Interviewer: Which surface of the target does this binder cover? The target is the ESAT-6 protein secretion system EspG family protein from Rhodococcus, possibly a single domain of it, and the binder is a 73-residue minibinder.
Target sequence: MTWNITPDRFLSLWTTAGSDEFPFPLRYRSTSMWEDEHDANLHAAHEWRRELADPRLEHAIRILHAGEIAVEVYGTAGNADIRVRGGAEGAFAVVARQHVSGDIQITPVQSDALPRAVVAQIPDAPRGREQARAASMRELTEPSGTTSVREQIGESEPRALRRLLLRDRSGAGSIRLLAPNAHGRFTTEADIGWFDVVDDGRYMFMPGADTRVLPATNDILRDELTRRIGRARARRRQDAPTPW
Starting binder sequence: MSSLSKSELMKLFFKKMSDKYPGLKEIYKEIIDSDDDDDDDKEKIEVIFAIFMLSLPRLKYEFYKFIDDLDDN

This is the structural model for those sequences.
Amino acid sequence: MTWNITPDRFLSLWTTAGSDEFPFPLRYRSTSMWEDEHDANLHAAHEWRRELADPRLEHAIRILHAGEIAVEVYGTAGNADIRVRGGAEGAFAVVARQHVSGDIQITPVQSDALPRAVVAQIPDAPRGREQARAASMRELTEPSGTTSVREQIGESEPRALRRLLLRDRSGAGSIRLLAPNAHGRFTTEADIGWFDVVDDGRYMFMPGADTRVLPATNDILRDELTRRIGRARARRRQDAPTPW
Amino acid sequence: MSSLSKSELMKLFFKKMSDKYPGLKEIYKEIIDSDDDDDDDKEKIEVIFAIFMLSLPRLKYEFYKFIDDLDDN
Repeated sequence: MTWNITPDRFLSLWTTAGSDEFPFPLRYRSTSMWEDEHDANLHAAHEWRRELADPRLEHAIRILHAGEIAVEVYGTAGNADIRVRGGAEGAFAVVARQHVSGDIQITPVQSDALPRAVVAQIPDAPRGREQARAASMRELTEPSGTTSVREQIGESEPRALRRLLLRDRSGAGSIRLLAPNAHGRFTTEADIGWFDVVDDGRYMFMPGADTRVLPATNDILRDELTRRIGRARARRRQDAPTPW
Repeated sequence: MSSLSKSELMKLFFKKMSDKYPGLKEIYKEIIDSDDDDDDDKEKIEVIFAIFMLSLPRLKYEFYKFIDDLDDN
């Protein structure tokens, strides 16, 4: 089952769940230039919501709002803008994809399918041709003239990664995994990026103490997001009070 | 100012972001003293920019707003 709703209808559902701001990366865009027309549109969305007798949609919104896991996907791929918000709670998950029209498609899935459902919103691209590389920020920003070129045997790993990061792109984006802290506020658990290099392919980008980049398909992005969700869930179990 | 260089634009953006997000002040400090005429310093700024645009989806969103604001003036 899938719902397709306007931004005003989503906002009505979202504020009822406890927040007056659209969840990043979804974007509210009013189509009205006049405040009284805007107010009428919101009133109509509230009337629609109150007349809606679909507890499944309301449950999906609560999972997006306050689930044990949230996912943000923002970027471009295949000439498409990507604005996706995911959430999971227990055995249930939800993916919300915003289209260029502003309308939001909401799809409930099983929790273990969340990585696949989120990554499916990113158009496919060929796997990049450069090998996996890692370097620290200091290594990536080191001046090129510190050592004679003739004294180097081949291009260093940081230099090769630097060159790749500076190539022209046909798309790029980020996947952010969030989980609530002890106070219930979402904080970042992990970041995974992608970038598509012109006349090459897609790479996965993983920030950290080192910047790590490897050629990737959507399957590799999905597998990494799956691992990161697993780690986040393990940390939450580890932080739970012991029964004794 | 119809023609900012790429590195000047990136510096201006990071300046604006460091005022808005105090956690970015370290990044701005690293790039403010860069020489815009030095090819190595230009590449340093571009690498830092690329890494942050890929790492932080909200910063990418802020950059597009920043560009839009410049065009509106």

Designer: It covers a mixed patch of helix, strand and loop. Greasy target residues such as M137, L165, L166, F195 and F205 sit among charged ones: E72, R85, R162 and R176. The binder meets them with its third and fourth helices. On helix 3, I51 and L54 pack into the greasy part, while E43 forms a salt bridge with R162. On helix 4, P57 and Y61 pack against F24 and Y74, and R58 pairs with E72. None of the binders discussed here has been made or tested; structures and effects on binding alike are computed.

Interviewer: Start on helix 4. Explain what K60M does to the binding of the binder.

Designer: It is predicted to enhance binding, so M60 enters the parent sequence. K60 lays its chain against the target's Y74. M60 keeps that contact and adds G173. Nearby, Y64 now packs on Y74 too, though I51 loses L165. A likely reason is that an uncharged side chain suits this spot beside an aromatic ring better than a lysine, which has no acidic partner here.

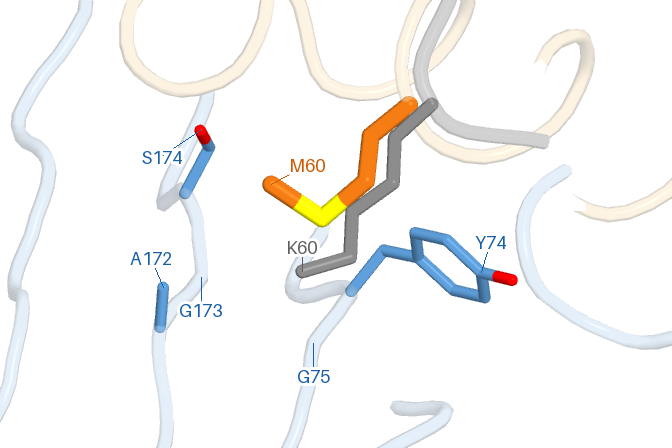
K60M on the binder, old side chain gray and new one orange, with target residues Y74, G173 and S174 among those in blue. Dashes in these pictures mark polar contacts in a single prediction; some don't hold up in repeat predictions, and the text doesn't count them.

Interviewer: One turn further along the same helix, what happens to binding in the Y64L variant?

Designer: It likely goes down, so Y64 stays. In the parent sequence, Y64 packs on the target's Y74; L64 hardly reaches it, and M60 loses G173 as well. Leucine is greasy but smaller and has no ring, which probably leaves Y74 poorly covered.

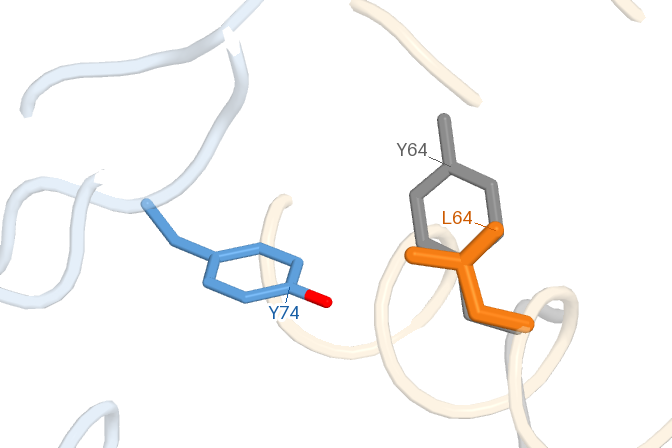
Y64L on the binder, beside target residue Y74.

Interviewer: Now two mutations together, I51V on helix 3 and Y61N on helix 4. Do they render the binder less effective at binding the target?

Designer: No, more effective, according to the predictions, and both enter the parent sequence. V51 keeps the contacts I51 had, with M137 and F205. N61 still touches F24 and Y74, as Y61 did, and gains a hydrogen bond to R83. Y64 also picks up T76, while the backbone of L54 loses its hydrogen bond to S174. The polar N61 may help by engaging R83, but the two mutations are never separated, so neither can claim the gain.

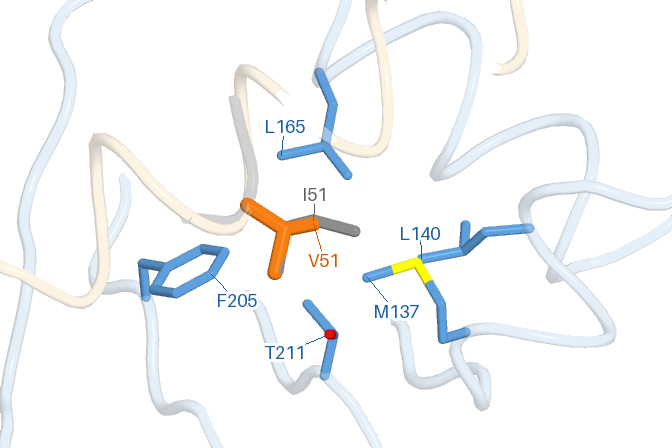
I51V on the binder, with target residues M137, L165 and F205 among those drawn.

Interviewer: What's the effect of S55E on binding to the target? That one is at the end of helix 3.

Designer: Negative, and by a large margin in the predictions; S55 is kept. S55 is a small side chain resting against the target's P207. With E55, the model no longer settles on a reliable placement of the binder, so there are no new contacts to interpret. Presumably a larger, charged group is a poor fit against a proline.

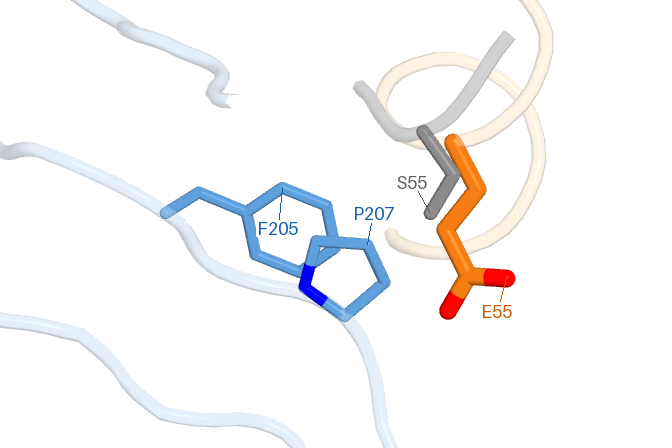
S55E on the binder, near target residues F205 and P207.

Interviewer: Is E46D, in the middle of helix 3, deleterious to binding of the target?

Designer: Yes, deleterious, and the predicted loss is large, so E46 remains. That is hard to explain from the contacts. E46 only grazes L166, and D46 does the same with the same charge on a shorter side chain. Elsewhere, M60 loses G173 and Y64 loses T76, while P57 gains Y74. Those shifts look small beside the size of the drop.

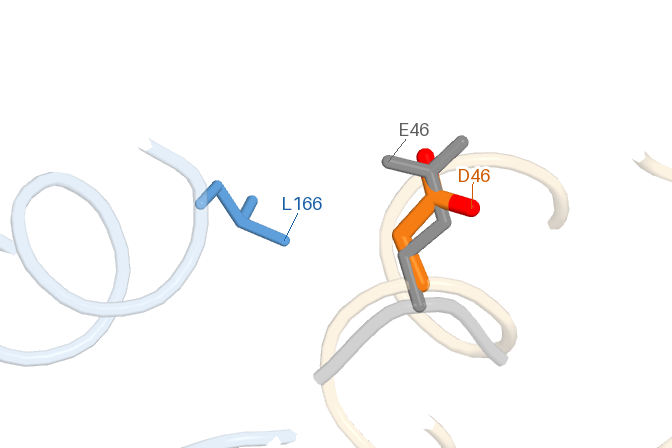
E46D on the binder, next to target residue L166.

Interviewer: Would E43A on helix 3, combined with P57V at the start of helix 4, disrupt binding to the target?

Designer: Yes, binding is badly disrupted in the predictions, and the parent sequence stands. E43 holds a salt bridge with R162 and packs on L166; P57 packs on F24, S174 and R176. The double variant has no dependable modelled pose, so its contacts can't be read. A43 cannot form the salt bridge, which may contribute, but this variant alone doesn't say which mutation does the damage.

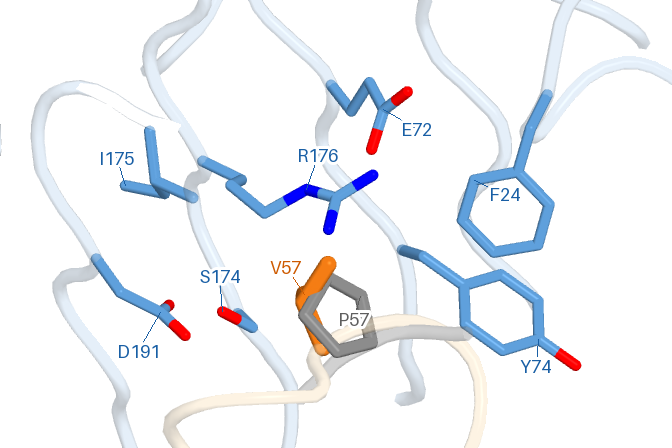
P57V on the binder, with target residues F24, S174 and R176 among those drawn.

Interviewer: Take position 43 by itself, then. Explain what E43R does to the binding of the binder.

Designer: It is predicted to impair binding, so E43 stays. The salt bridge with R162 disappears, and R43 instead sits near R162 with the same positive charge. It still packs on L166 and gains a hydrogen bond to S144, and L54 gains R169. Those gains don't seem to make up for swapping an attraction for a repulsion.

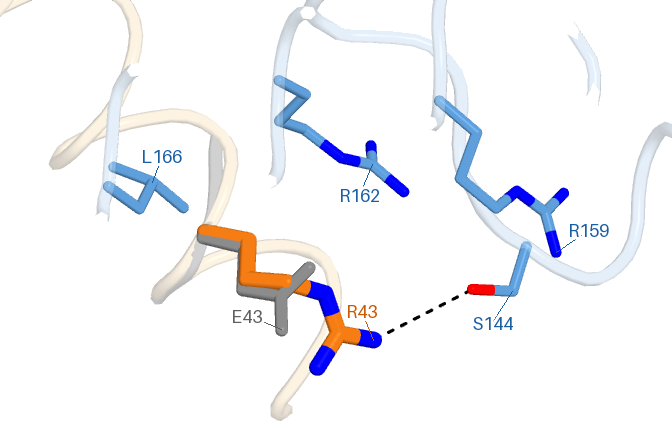
E43R on the binder, facing target residues S144, R162 and L166.

Interviewer: Further down helix 3, what happens to binding in the L54F variant?

Designer: It likely goes down, and steeply; the parent sequence keeps L54. L54 packs on F195 and F205. F54 touches both and adds R169 and A172, so on paper it has more contacts. Meanwhile D40 loses P143, M60 loses G173 and Y64 loses T76. The larger ring may fit only by disturbing its surroundings, though the contacts alone don't settle that.

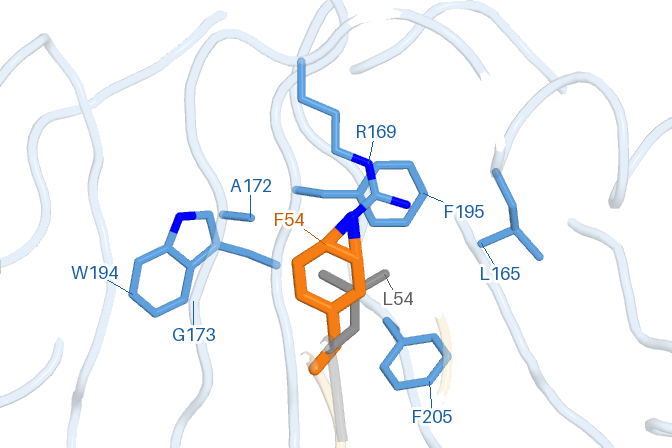
L54F on the binder, with target residues R169, A172, F195 and F205 among those drawn.

Interviewer: And a side chain of the same size? Does L54I render the binder less effective at binding the target?

Designer: Yes, much less effective, by prediction, so L54 remains. I54 still packs on F195 and F205 and adds R169 and G193. M60 and Y64 again lose G173 and T76. Isoleucine matches leucine in size and greasiness but branches at a different point, so this site may be sensitive to shape. The contact list by itself would not have foretold the drop.

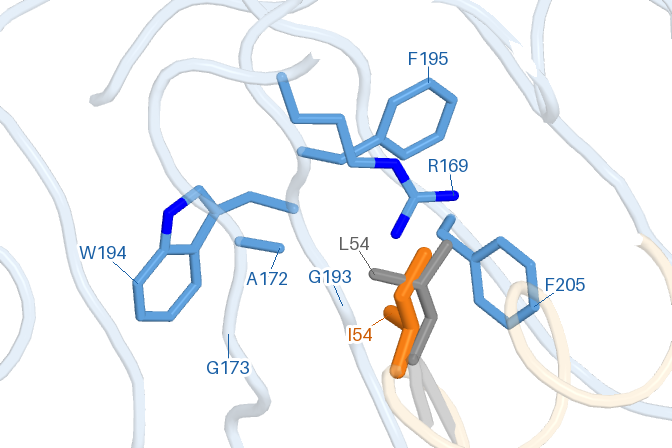
L54I on the binder, with target residues R169, G193, F195 and F205 among those drawn.

Interviewer: Back to helix 4. What's the effect of M60L on binding to the target?

Designer: Negative, the predictions say, and M60 is retained. L60 keeps Y74 but loses G173. Around it, N61 loses its hydrogen bond to R83 and Y64 loses T76, while F52 gains M137. Both side chains are nonpolar, so the difference probably lies in methionine's longer reach.

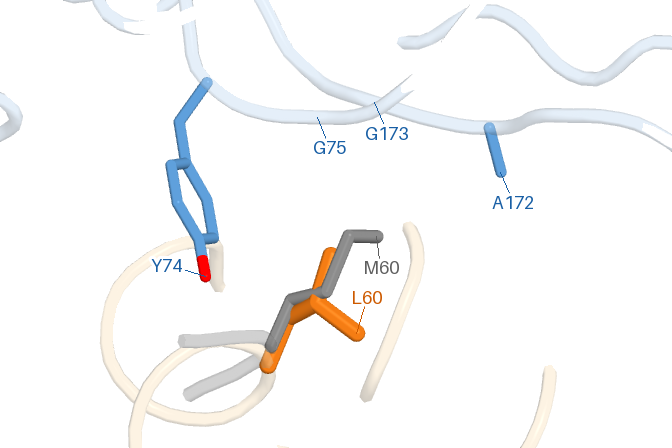
M60L on the binder, with target residues Y74, A172 and G173 among those drawn.

Interviewer: Between the two helices is a loop. Is L56D, placed there, deleterious to binding of the target?

Designer: No; it is advantageous, in the predictions, and D56 joins the parent sequence. L56 barely meets S174 and R176, whereas D56 forms a salt bridge with R176. D40 also gains a salt bridge with R162, and P57 gives up S174. The likely reason is charge: an acid near an arginine does more than a leucine with little to pack on.

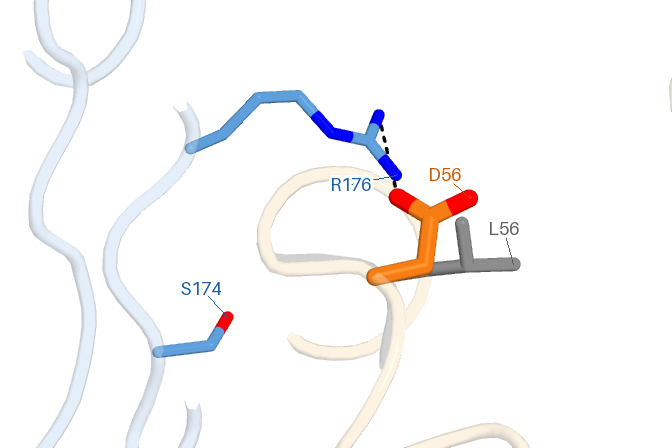
L56D on the binder, with target residues S174 and R176.

Interviewer: Would K6E, over on helix 1, disrupt binding to the target?

Designer: No, binding looks undisturbed in the model, and the parent sequence keeps K6. Neither K6 nor E6 has a lasting contact with the target. Even a full reversal of charge probably matters little this far from the interface.

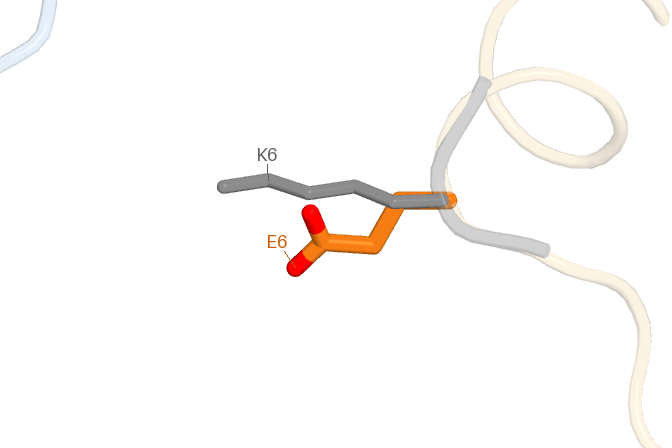
K6E on the binder, with no target residue close enough to draw.

Interviewer: Explain what V47T, on helix 3, does to the binding of the binder.

Designer: It is predicted to leave binding about unchanged, so V47 stays. V47 packs on L140, R162 and L165; T47 keeps the first two and loses L165. D40 also loses its salt bridge with R162. Threonine is close to valine in shape, which may be why the swap is tolerated.

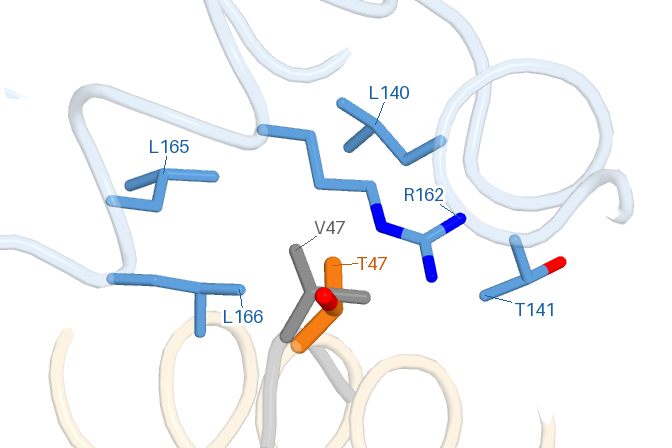
V47T on the binder, with target residues L140, R162 and L165 among those drawn.

Interviewer: What happens to binding in the K65E variant, on helix 4?

Designer: It likely stays put, and K65 is kept. Although Y64 next door touches the target, neither K65 nor E65 has a steady contact there. With no partner to gain or lose, the change of charge presumably has little to act on.

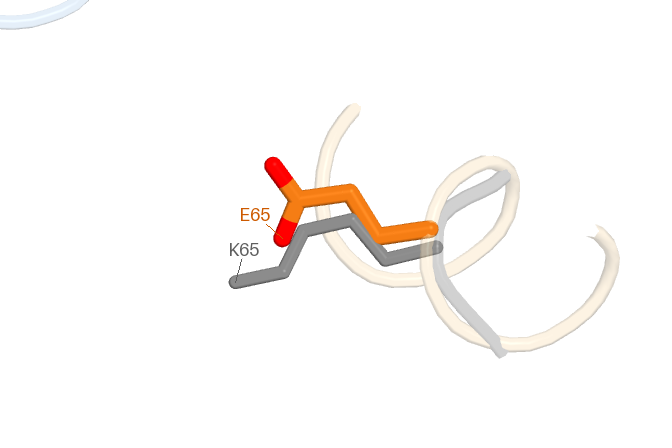
K65E on the binder, with no target residue close enough to draw.

Interviewer: Does P57G, at the start of helix 4, render the binder less effective at binding the target?

Designer: No; about equally effective, by prediction, so P57 stays in the parent sequence. P57 packs on F24 and R176. G57 has no side chain to do that, but its backbone forms a hydrogen bond to S174. One may roughly offset the other.

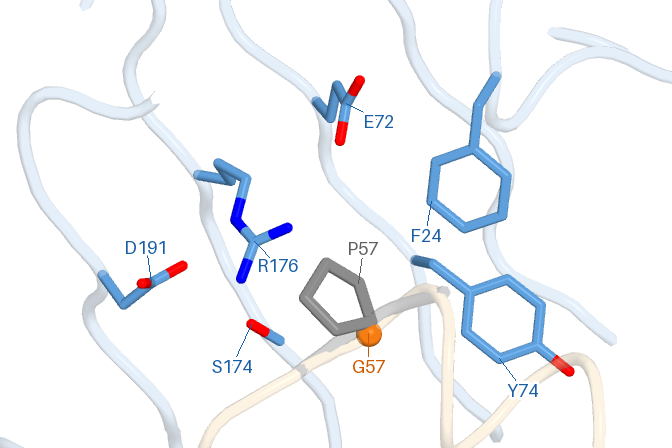
P57G on the binder, with target residues F24, S174 and R176 among those drawn.

Interviewer: What's the effect of R58Y, right beside it, on binding to the target?

Designer: Neutral, as predicted, and R58 remains. R58 packs on F24 and forms a salt bridge with E72, but it also lies near R85 and R176, which share its charge. Y58 keeps F24, packs on R176 and exchanges the salt bridge for a hydrogen bond to E72. N61 loses its hydrogen bond to R83. Losing the salt bridge may be balanced by losing the repulsion.

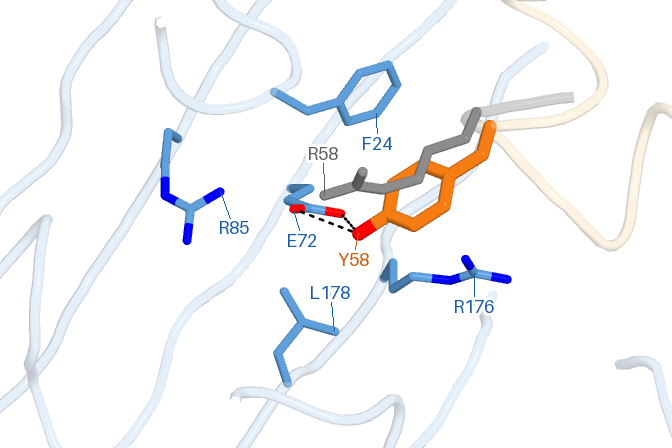
R58Y on the binder, with target residues F24, E72, R85 and R176 among those drawn.

Interviewer: Is K6E together with Y64H deleterious to binding of the target?

Designer: No, it is neutral, or close to it, in the predictions, and the parent sequence is unchanged. E6 again touches nothing. H64 still packs on Y74, as Y64 does, and adds a hydrogen bond to it. Histidine is smaller than tyrosine but also aromatic, which probably preserves the contact that L64 mostly loses.

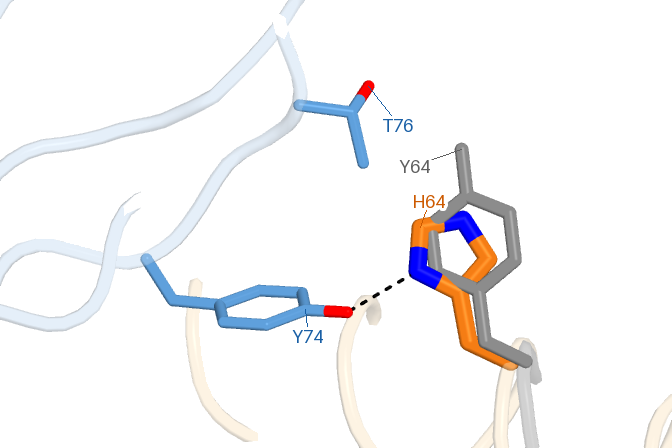
Y64H on the binder, with target residues Y74 and T76.

Interviewer: Which sequence comes out on top overall?

Designer: The one carrying K60M, I51V, Y61N and L56D, predicted to bind far better than the starting design.
Final binder sequence: MSSLSKSELMKLFFKKMSDKYPGLKEIYKEIIDSDDDDDDDKEKIEVIFAVFMLSDPRLMNEFYKFIDDLDDN

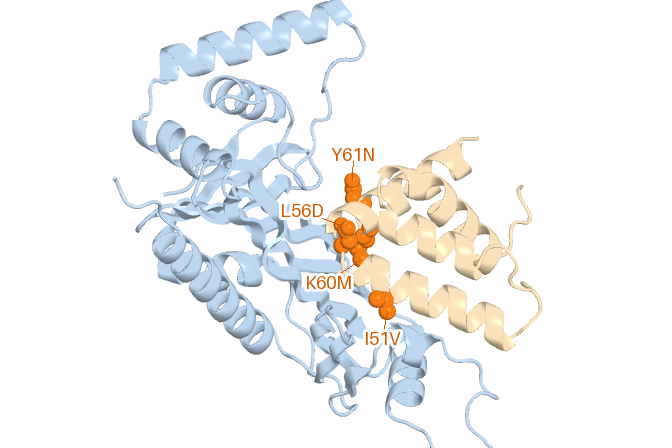
The whole final complex, target pale blue and binder pale orange, with the side chains that differ from the start as orange spheres.

Interviewer: So what does this target want from a binder?

Designer: The predictions favor a greasy core with well-placed charges around it. At 54, keep leucine against F195 and F205, since both F and I cost a great deal. At 60, use a long, uncharged side chain: M does better than K or L beside Y74 and G173. At 64, keep an aromatic ring on Y74; Y and H both serve, while L falls short.

For charge, place acids near the target's arginines: E43 by R162 and D56 by R176. Avoid a positive charge at 43. At 58, either R or Y can engage E72. V51 and N61 are favored as a pair, with their separate shares unknown.

Keep 55 small, and keep E46, even though its importance is unexplained. Position 47 accepts V or T, and 57 accepts P or G; V57 is unresolved because it appears only alongside E43A. Positions 6 and 65 touch nothing, so changes there are expected to do little for binding.